# Nanobody replacements against a Cro/C1-type helix-turn-helix domain

The nanobody covered a mostly helical surface of its target, a Cro/C1-type helix-turn-helix domain from Eubacteriales. Two stretches of the target chain formed this surface, presenting a mixture of aromatic, polar and charged side chains.

Target sequence: MRYRLKEARLKRQLTQQEVATYIGISQRNYCDIERNKSNPSWTVAQRLENFFGVPASELLAEGEEEPV

Starting nanobody: EVQLVESGGGLVQPGGSLTLSCAASGSISNADVRAWYRQAPGKKRELVAGIISDGTANYMDSVKGRFTISRDNAKNSVYLQMNSLRAEDTAVYYCTAIYIDRRLRSRTAYWGQGTLVTVSS

Modelled complex:
Amino acid sequence: MRYRLKEARLKRQLTQQEVATYIGISQRNYCDIERNKSNPSWTVAQRLENFFGVPASELLAEGEEEPV
Amino acid sequence: EVQLVESGGGLVQPGGSLTLSCAASGSISNADVRAWYRQAPGKKRELVAGIISDGTANYMDSVKGRFTISRDNAKNSVYLQMNSLRAEDTAVYYCTAIYIDRRLRSRTAYWGQGTLVTVSS
């Protein structure tokens, strides 16, 4: 699970379908990226970075699961 | 200032068709995303369809095969062709335009005022 990507989406109150639509990929592909089941292409990673305003390296890292 | 104006809504029978239009006034061109949302009474607003600058279009599952989004950059307009309309499609439809500023890492969204679509026998 890419928790930082999920958190960035939820802070903006967006569904997976909305993010996928805004960056031009299928909802299934976005879901797999968010669940860390697949990696985005370079182009998709740049679209995510531009859309969220967060470096792709941070968004696509395996997230911090829970701060203590 | 940018304004989006929807048109083309109305009353239609189930199985009918409508074309929604959304024209931008002001100097909006080359929006990164153009999209249509809808909101039925008592329900949350939902994304219906979107199209990005390279022409890639996405649709919600319930409208796939029935609705088509398109854009005309010369007229600064986006369209939603709605076919095989159902009662469940009754809603106020809103168009959007989203600009992403890569340098400032920010986005700005503009919304239209909405056009009512009623599907009733």

All structures and effects were computed rather than measured, by predicting each complex and comparing the interfaces. Numbering is sequential along each chain and follows no antibody scheme. Each design was made from the best one so far, called the parent.

In the starting model, binder V33 and I98 lay against target Y22, and binder Y37 hydrogen-bonded to target E18 and Y22. Binder L47, another framework residue, rested on target Q17, E18 and T21.

## The CDR2 and CDR3 contacts

The first design combined S53G in CDR2 with R105N in CDR3. Binder S53 had no lasting contact, while R105 formed a salt bridge with target E49 and lay against target G53. The binder bearing both replacements was predicted to engage the target less tightly than the parent did. It could not be placed reliably on the target. Loss of the salt bridge was a plausible cause, although the added glycine may also have loosened CDR2.

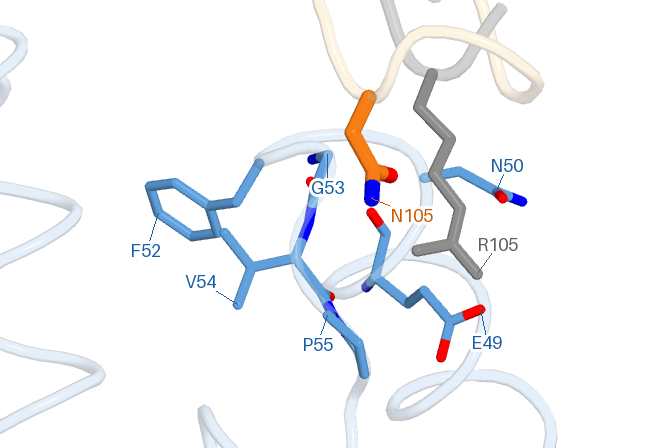
R105N overlaid on the parent's pose near target E49 and G53, with the old side chain gray, the new one orange and target residues blue. These views use one predicted model apiece and draw its polar contacts as dashes; the text counts only contacts that most of the models share.

The next design carried I52E, T56H, Y59L and R107M. Binder I52 and T56 both rested on target G24, Y59 grazed target Q17, and R107 lay on target F51, close to the like charge of target R12. Edited this way, the binder was expected to bind far less strongly. No dependable pose emerged. Placing a charged glutamate where isoleucine had covered the target backbone may have been costly, but the four effects could not be separated.

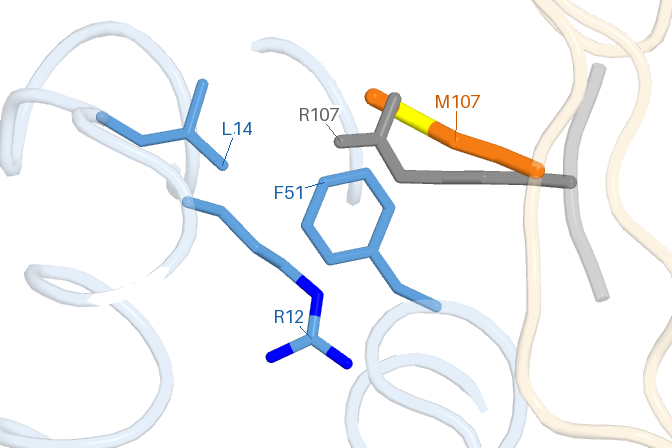
R107M overlaid on the parent's pose, with target R12, L14 and F51.

R107W was then tried alone, replacing the arginine that sat on target F51 beside target R12. Relative to the parent, it made the modelled interaction neither appreciably stronger nor weaker. The tryptophan leaned on target R12 but did not keep the contact with F51, so relief of charge repulsion may have been offset by lost packing. The starting nanobody remained the parent.

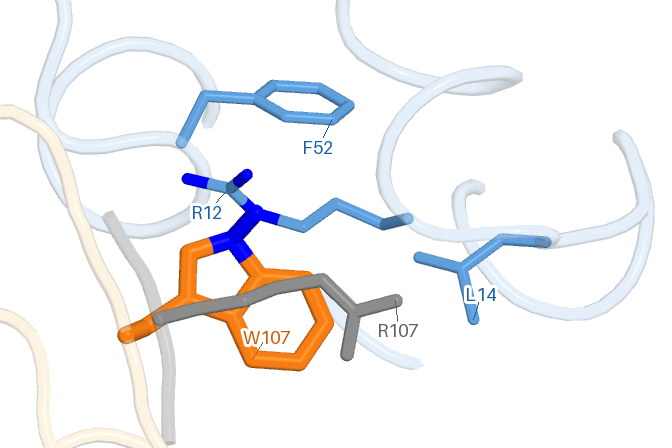
R107W with target R12, L14 and F52, the parent overlaid on the new pose.

Another design joined R107W to R34M, S at position 102 (R102S) and A109R. Binder R34 and A109 had no steady partners, R102 touched target N50, and R107 touched target F51. The binder bearing these replacements was predicted to engage the target more tightly than the parent did, and all four were carried forward. W107 now lay against target R12 and F51 and hydrogen-bonded to the F51 backbone. Binder R109 added packing and a hydrogen bond at target Y22, S102 still touched target N50, and M34 made no steady contact. The new contacts at 107 and 109 offered a likely explanation, though no single replacement could be credited.

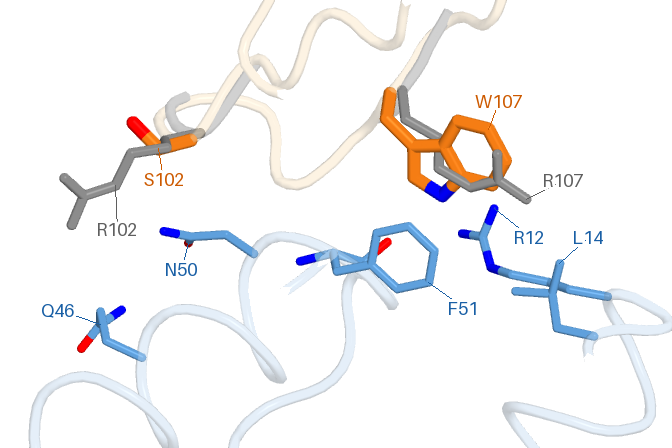
R107W and R102S, with target R12, L14, N50 and F51.

I52T, Y59S, R105Q and W107Y came next. In the parent, I52 met target G24, Y59 brushed target Q17, R105 paired with target E49, and W107 held target R12 and F51. With these replacements, the binder was expected to bind less strongly. Its position on the target was uncertain. Glutamine cannot form a salt bridge and tyrosine offers a smaller ring system than tryptophan, so either could have contributed, as could the CDR2 changes.

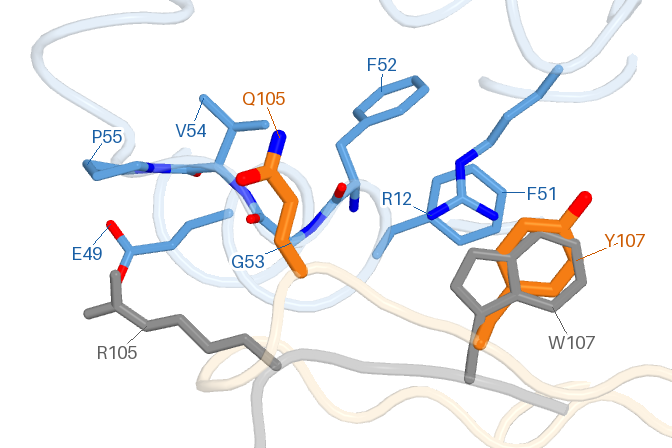
R105Q and W107Y overlaid on the parent's pose, with target R12, E49, F51 and G53.

## Around target T21, Y22 and G24

R109K replaced the CDR3 arginine that both lay against target Y22 and hydrogen-bonded to it. The computed interaction was about as strong as that of the parent, which was retained. Lysine kept the hydrogen bond but not the packing, and binder L47 lost its contact with target Q17. Those two packing contacts apparently mattered little.

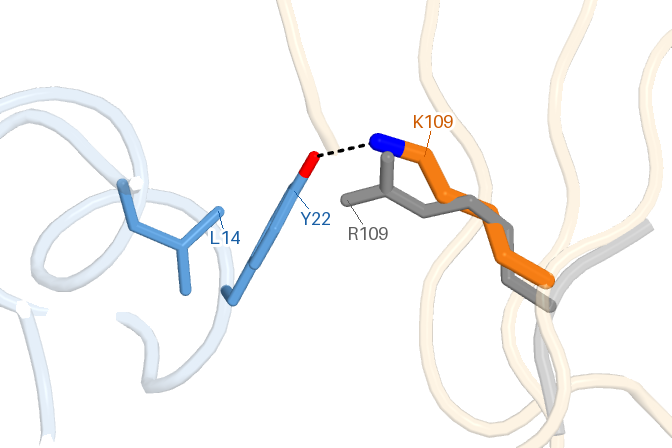
R109K, with target L14 and Y22.

The following design combined I52T, D54S, N58S and I100L. Binder I52 had covered target G24, and D54 had formed a salt bridge with target R47. Binder N58 had touched target T21 and hydrogen-bonded to the backbone of target I25, while I100 had rested on target N50 and F51. This binder was predicted to engage the target less tightly than the parent did. S58 found a hydrogen bond to target T21, but the salt bridge was gone, and T52 and L100 made only glancing contacts. The shorter or differently branched side chains probably left the surface less well filled.

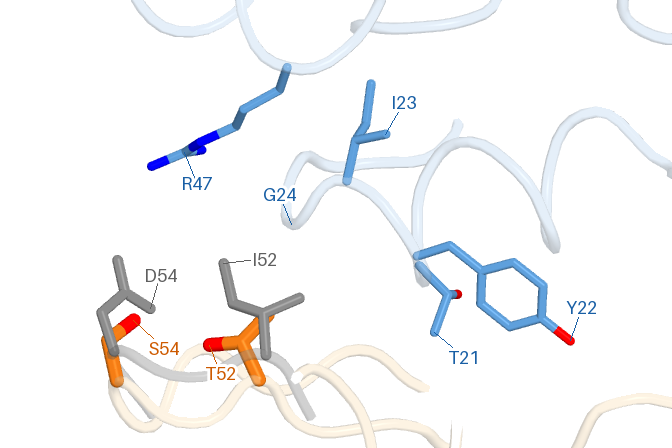
I52T and D54S, with target T21, G24 and R47.

G50D, N58R, S106G and R109Q were introduced together. Binder G50 had only skimmed target T21, N58 had contacted target T21 and I25, S106 had no regular partner, and R109 had held target Y22. So edited, the binder was expected to bind far less strongly. The model gave no reliable arrangement. A carboxylate at 50 or a long arginine at 58 may have fitted poorly beside target T21, but neither was tested alone.

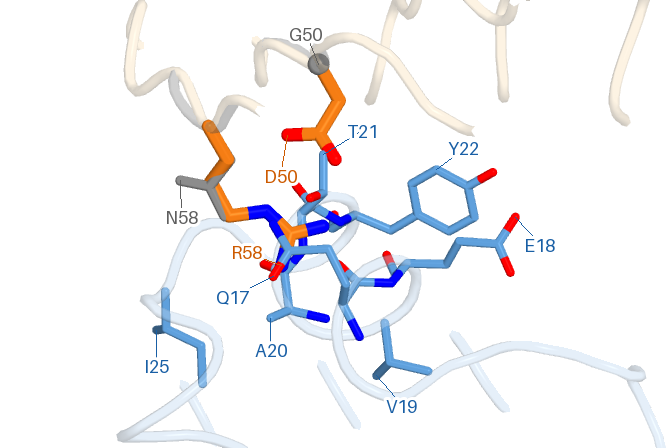
N58R and G50D overlaid on the parent's pose, with target E18, T21, Y22 and I25.

N58W changed only the CDR2 asparagine that lay on target T21 and bonded to the backbone of target I25. Relative to the parent, it made the predicted interaction much weaker. There was no trustworthy pose to inspect. The site probably suited a compact polar side chain able to reach the target backbone, and left too little room for an indole.

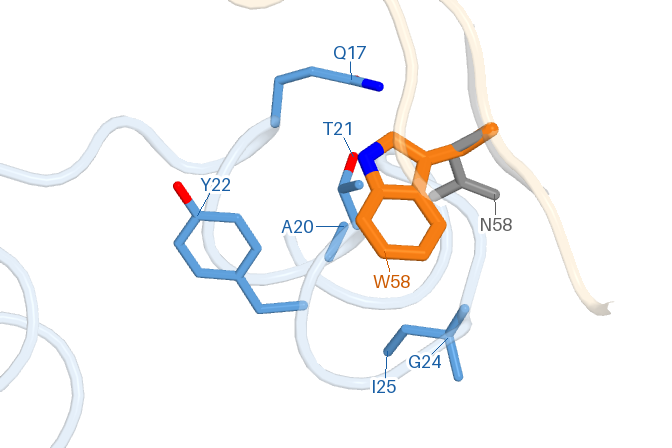
N58W overlaid on the parent's pose, with target T21, G24 and I25.

I52Y was paired with S102R, which restored the starting arginine. Binder I52 had touched target G24, and S102 had touched target N50. The binder bearing this pair was modelled as engaging the target more tightly, and it became the parent. Y52 spread across target Y22, I23, G24 and R47, while R102 stayed on target N50. Binder N58 gained a hydrogen bond to the backbone of target Q27, and the backbone of binder Y59 gained one to target Q17. Meanwhile, binder R105 left target G53 and W107 left target R12. Broader coverage by the aromatic ring was a reasonable explanation, although its share was not isolated.

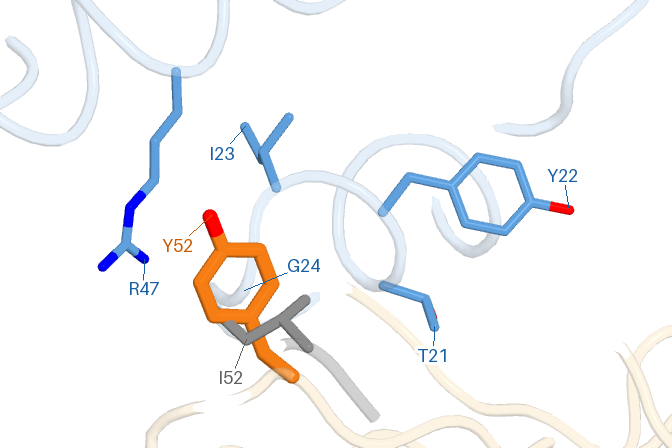
I52Y, with target Y22, I23, G24 and R47.

G50S added a small polar side chain where the binder's glycine had just brushed target T21. With this replacement, the binder was expected to bind far less strongly. No pose could be assigned with confidence. The hydroxyl may have been enclosed in the interface without a hydrogen-bond partner to make up for lost water.

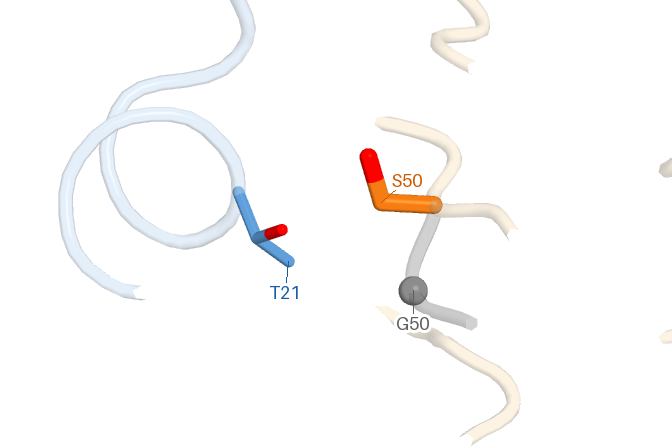
G50S, with target T21.

## The edge at target E49 and N50

R102H replaced the CDR3 arginine resting on target N50. Relative to the parent, it made the computed interaction weaker. Histidine kept that contact and added a hydrogen bond to it, while binder I100 reached target N50 and W107 regained target R12. Binder N58, however, lost its bond to the backbone of target Q27. These mostly favorable-looking changes did not explain the result.

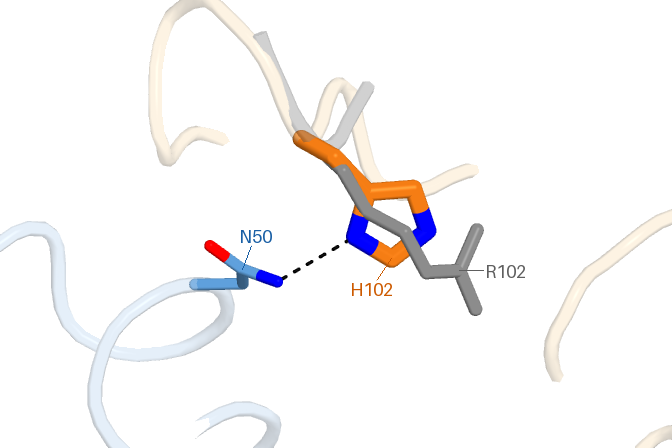
R102H, with target N50.

R105T removed an arginine that lay along target E49 and N50 and formed a salt bridge with the former. The binder bearing it was predicted to engage the target less tightly than the parent did. Threonine touched only target G53. Being short and neutral, it could not replace the charge pair, which probably accounted for the loss.

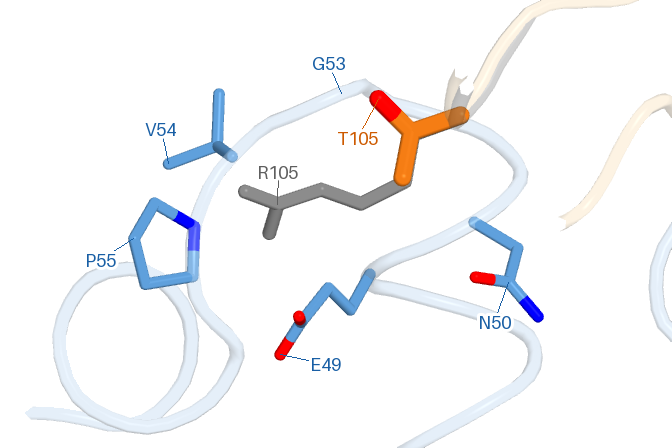
R105T, with target E49, N50 and G53.

## The aromatic patches at target Y22 and F51

G50A put a methyl group on the binder glycine that grazed target T21. Edited this way, the binder was expected to bind far more strongly, and it became the parent. The pose shifted, bringing binder A50, A35 and L47 against target Y22. Binder Y52 exchanged its packing on target Y22 and I23 for a hydrogen bond to the Y22 backbone, and L47 left target Q17. The methyl seemed to complete a nonpolar pocket around the target tyrosine. Serine differs from alanine only by a hydroxyl, so their opposite outcomes suggested little tolerance here for polarity or further bulk.

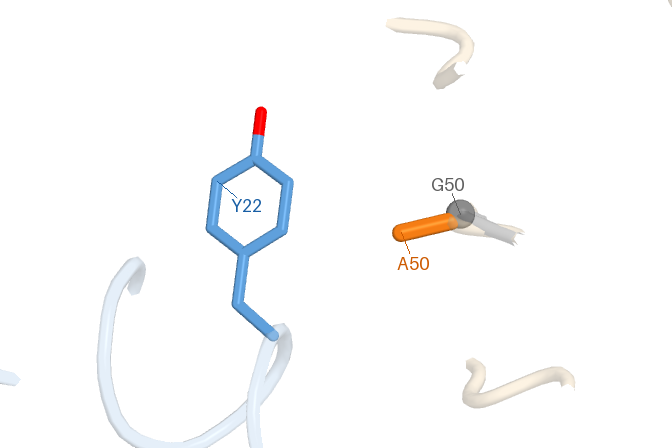
G50A with target Y22, the parent overlaid on the new pose.

W107R restored the starting residue at a position where tryptophan now touched target R12, L14, F51 and F52 and hydrogen-bonded to the F51 backbone. Relative to the parent, it made the modelled interaction much weaker. The binder no longer had a well-defined pose. Arginine presumably gave up the broad ring contact and brought back repulsion from target R12. The opposite exchange had made little difference in the starting nanobody, so the value of tryptophan appeared to depend on the surrounding interface.

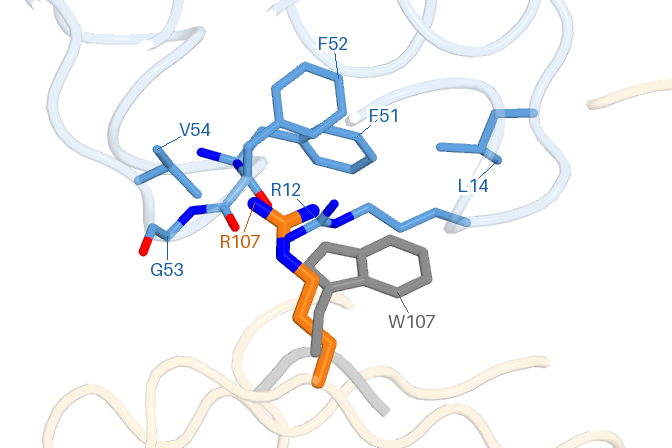
W107R overlaid on the parent's pose, with target R12, L14, F51 and F52.

A further design combined N30S, D32E, Y52I and W107R. Binder N30 and D32, in CDR1, had no persistent contacts, Y52 bonded to the backbone of target Y22, and W107 covered the patch around target F51. This binder was predicted to engage the target far less tightly than the parent did. Its placement was again unreliable. W107R alone had produced a large loss, so little could be inferred about the other three replacements.

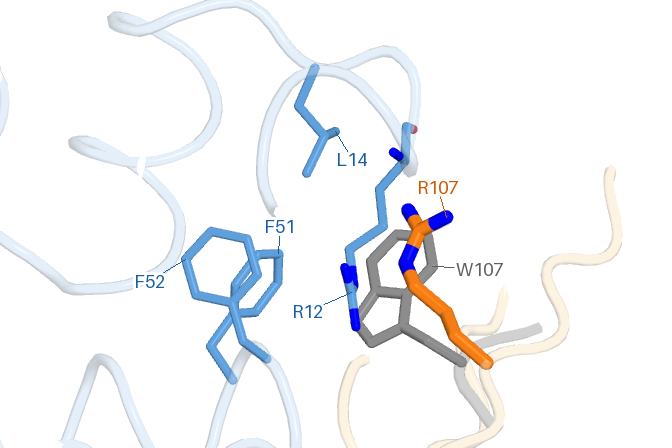
W107R in the combined design, overlaid on the parent's pose beside target R12, L14, F51 and F52.

## The interface as a whole

The best design was the one produced by G50A, with predicted binding far stronger than at the start. It differed from the starting nanobody by R34M, G50A, I52Y, R107W and A109R.

Its sequence: EVQLVESGGGLVQPGGSLTLSCAASGSISNADVMAWYRQAPGKKRELVAAIYSDGTANYMDSVKGRFTISRDNAKNSVYLQMNSLRAEDTAVYYCTAIYIDRRLRSWTRYWGQGTLVTVSS

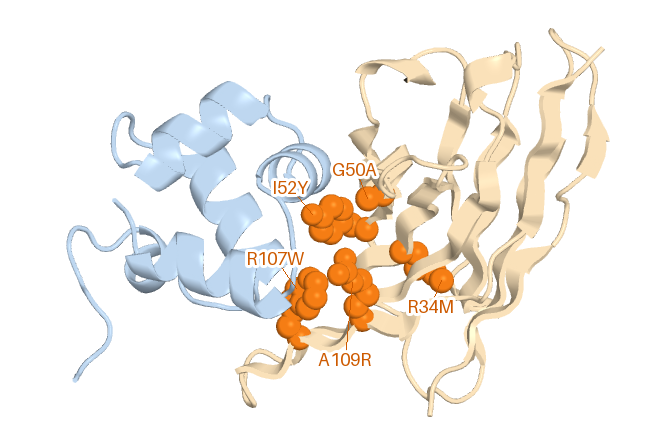
The whole final complex, with the target pale blue, the binder pale orange and side chains that differ from the start as orange spheres.

The predictions favored a binder that enclosed target Y22 with nonpolar side chains, here V33, A35, L47, A50 and I98. Alanine was clearly the best residue tried at position 50. Hydrogen bonds surrounded this pocket, from binder Y37 to target E18 and Y22, and from binder Y52 and N58 to the Y22 backbone. Binder M34 and R109 had no notable contacts in the final model, and their individual value was not established.

At the second patch, the predictions favored tryptophan at binder position 107 against target R12, L14, F51 and F52, with binder I100 also on target F51. They also favored long, positively charged side chains at 102 and 105, where the final model paired R102 with target E49 and R105 with target E58. The single replacements to avoid were serine at 50, tryptophan at 58 and a return to arginine at 107, followed by histidine at 102 and threonine at 105.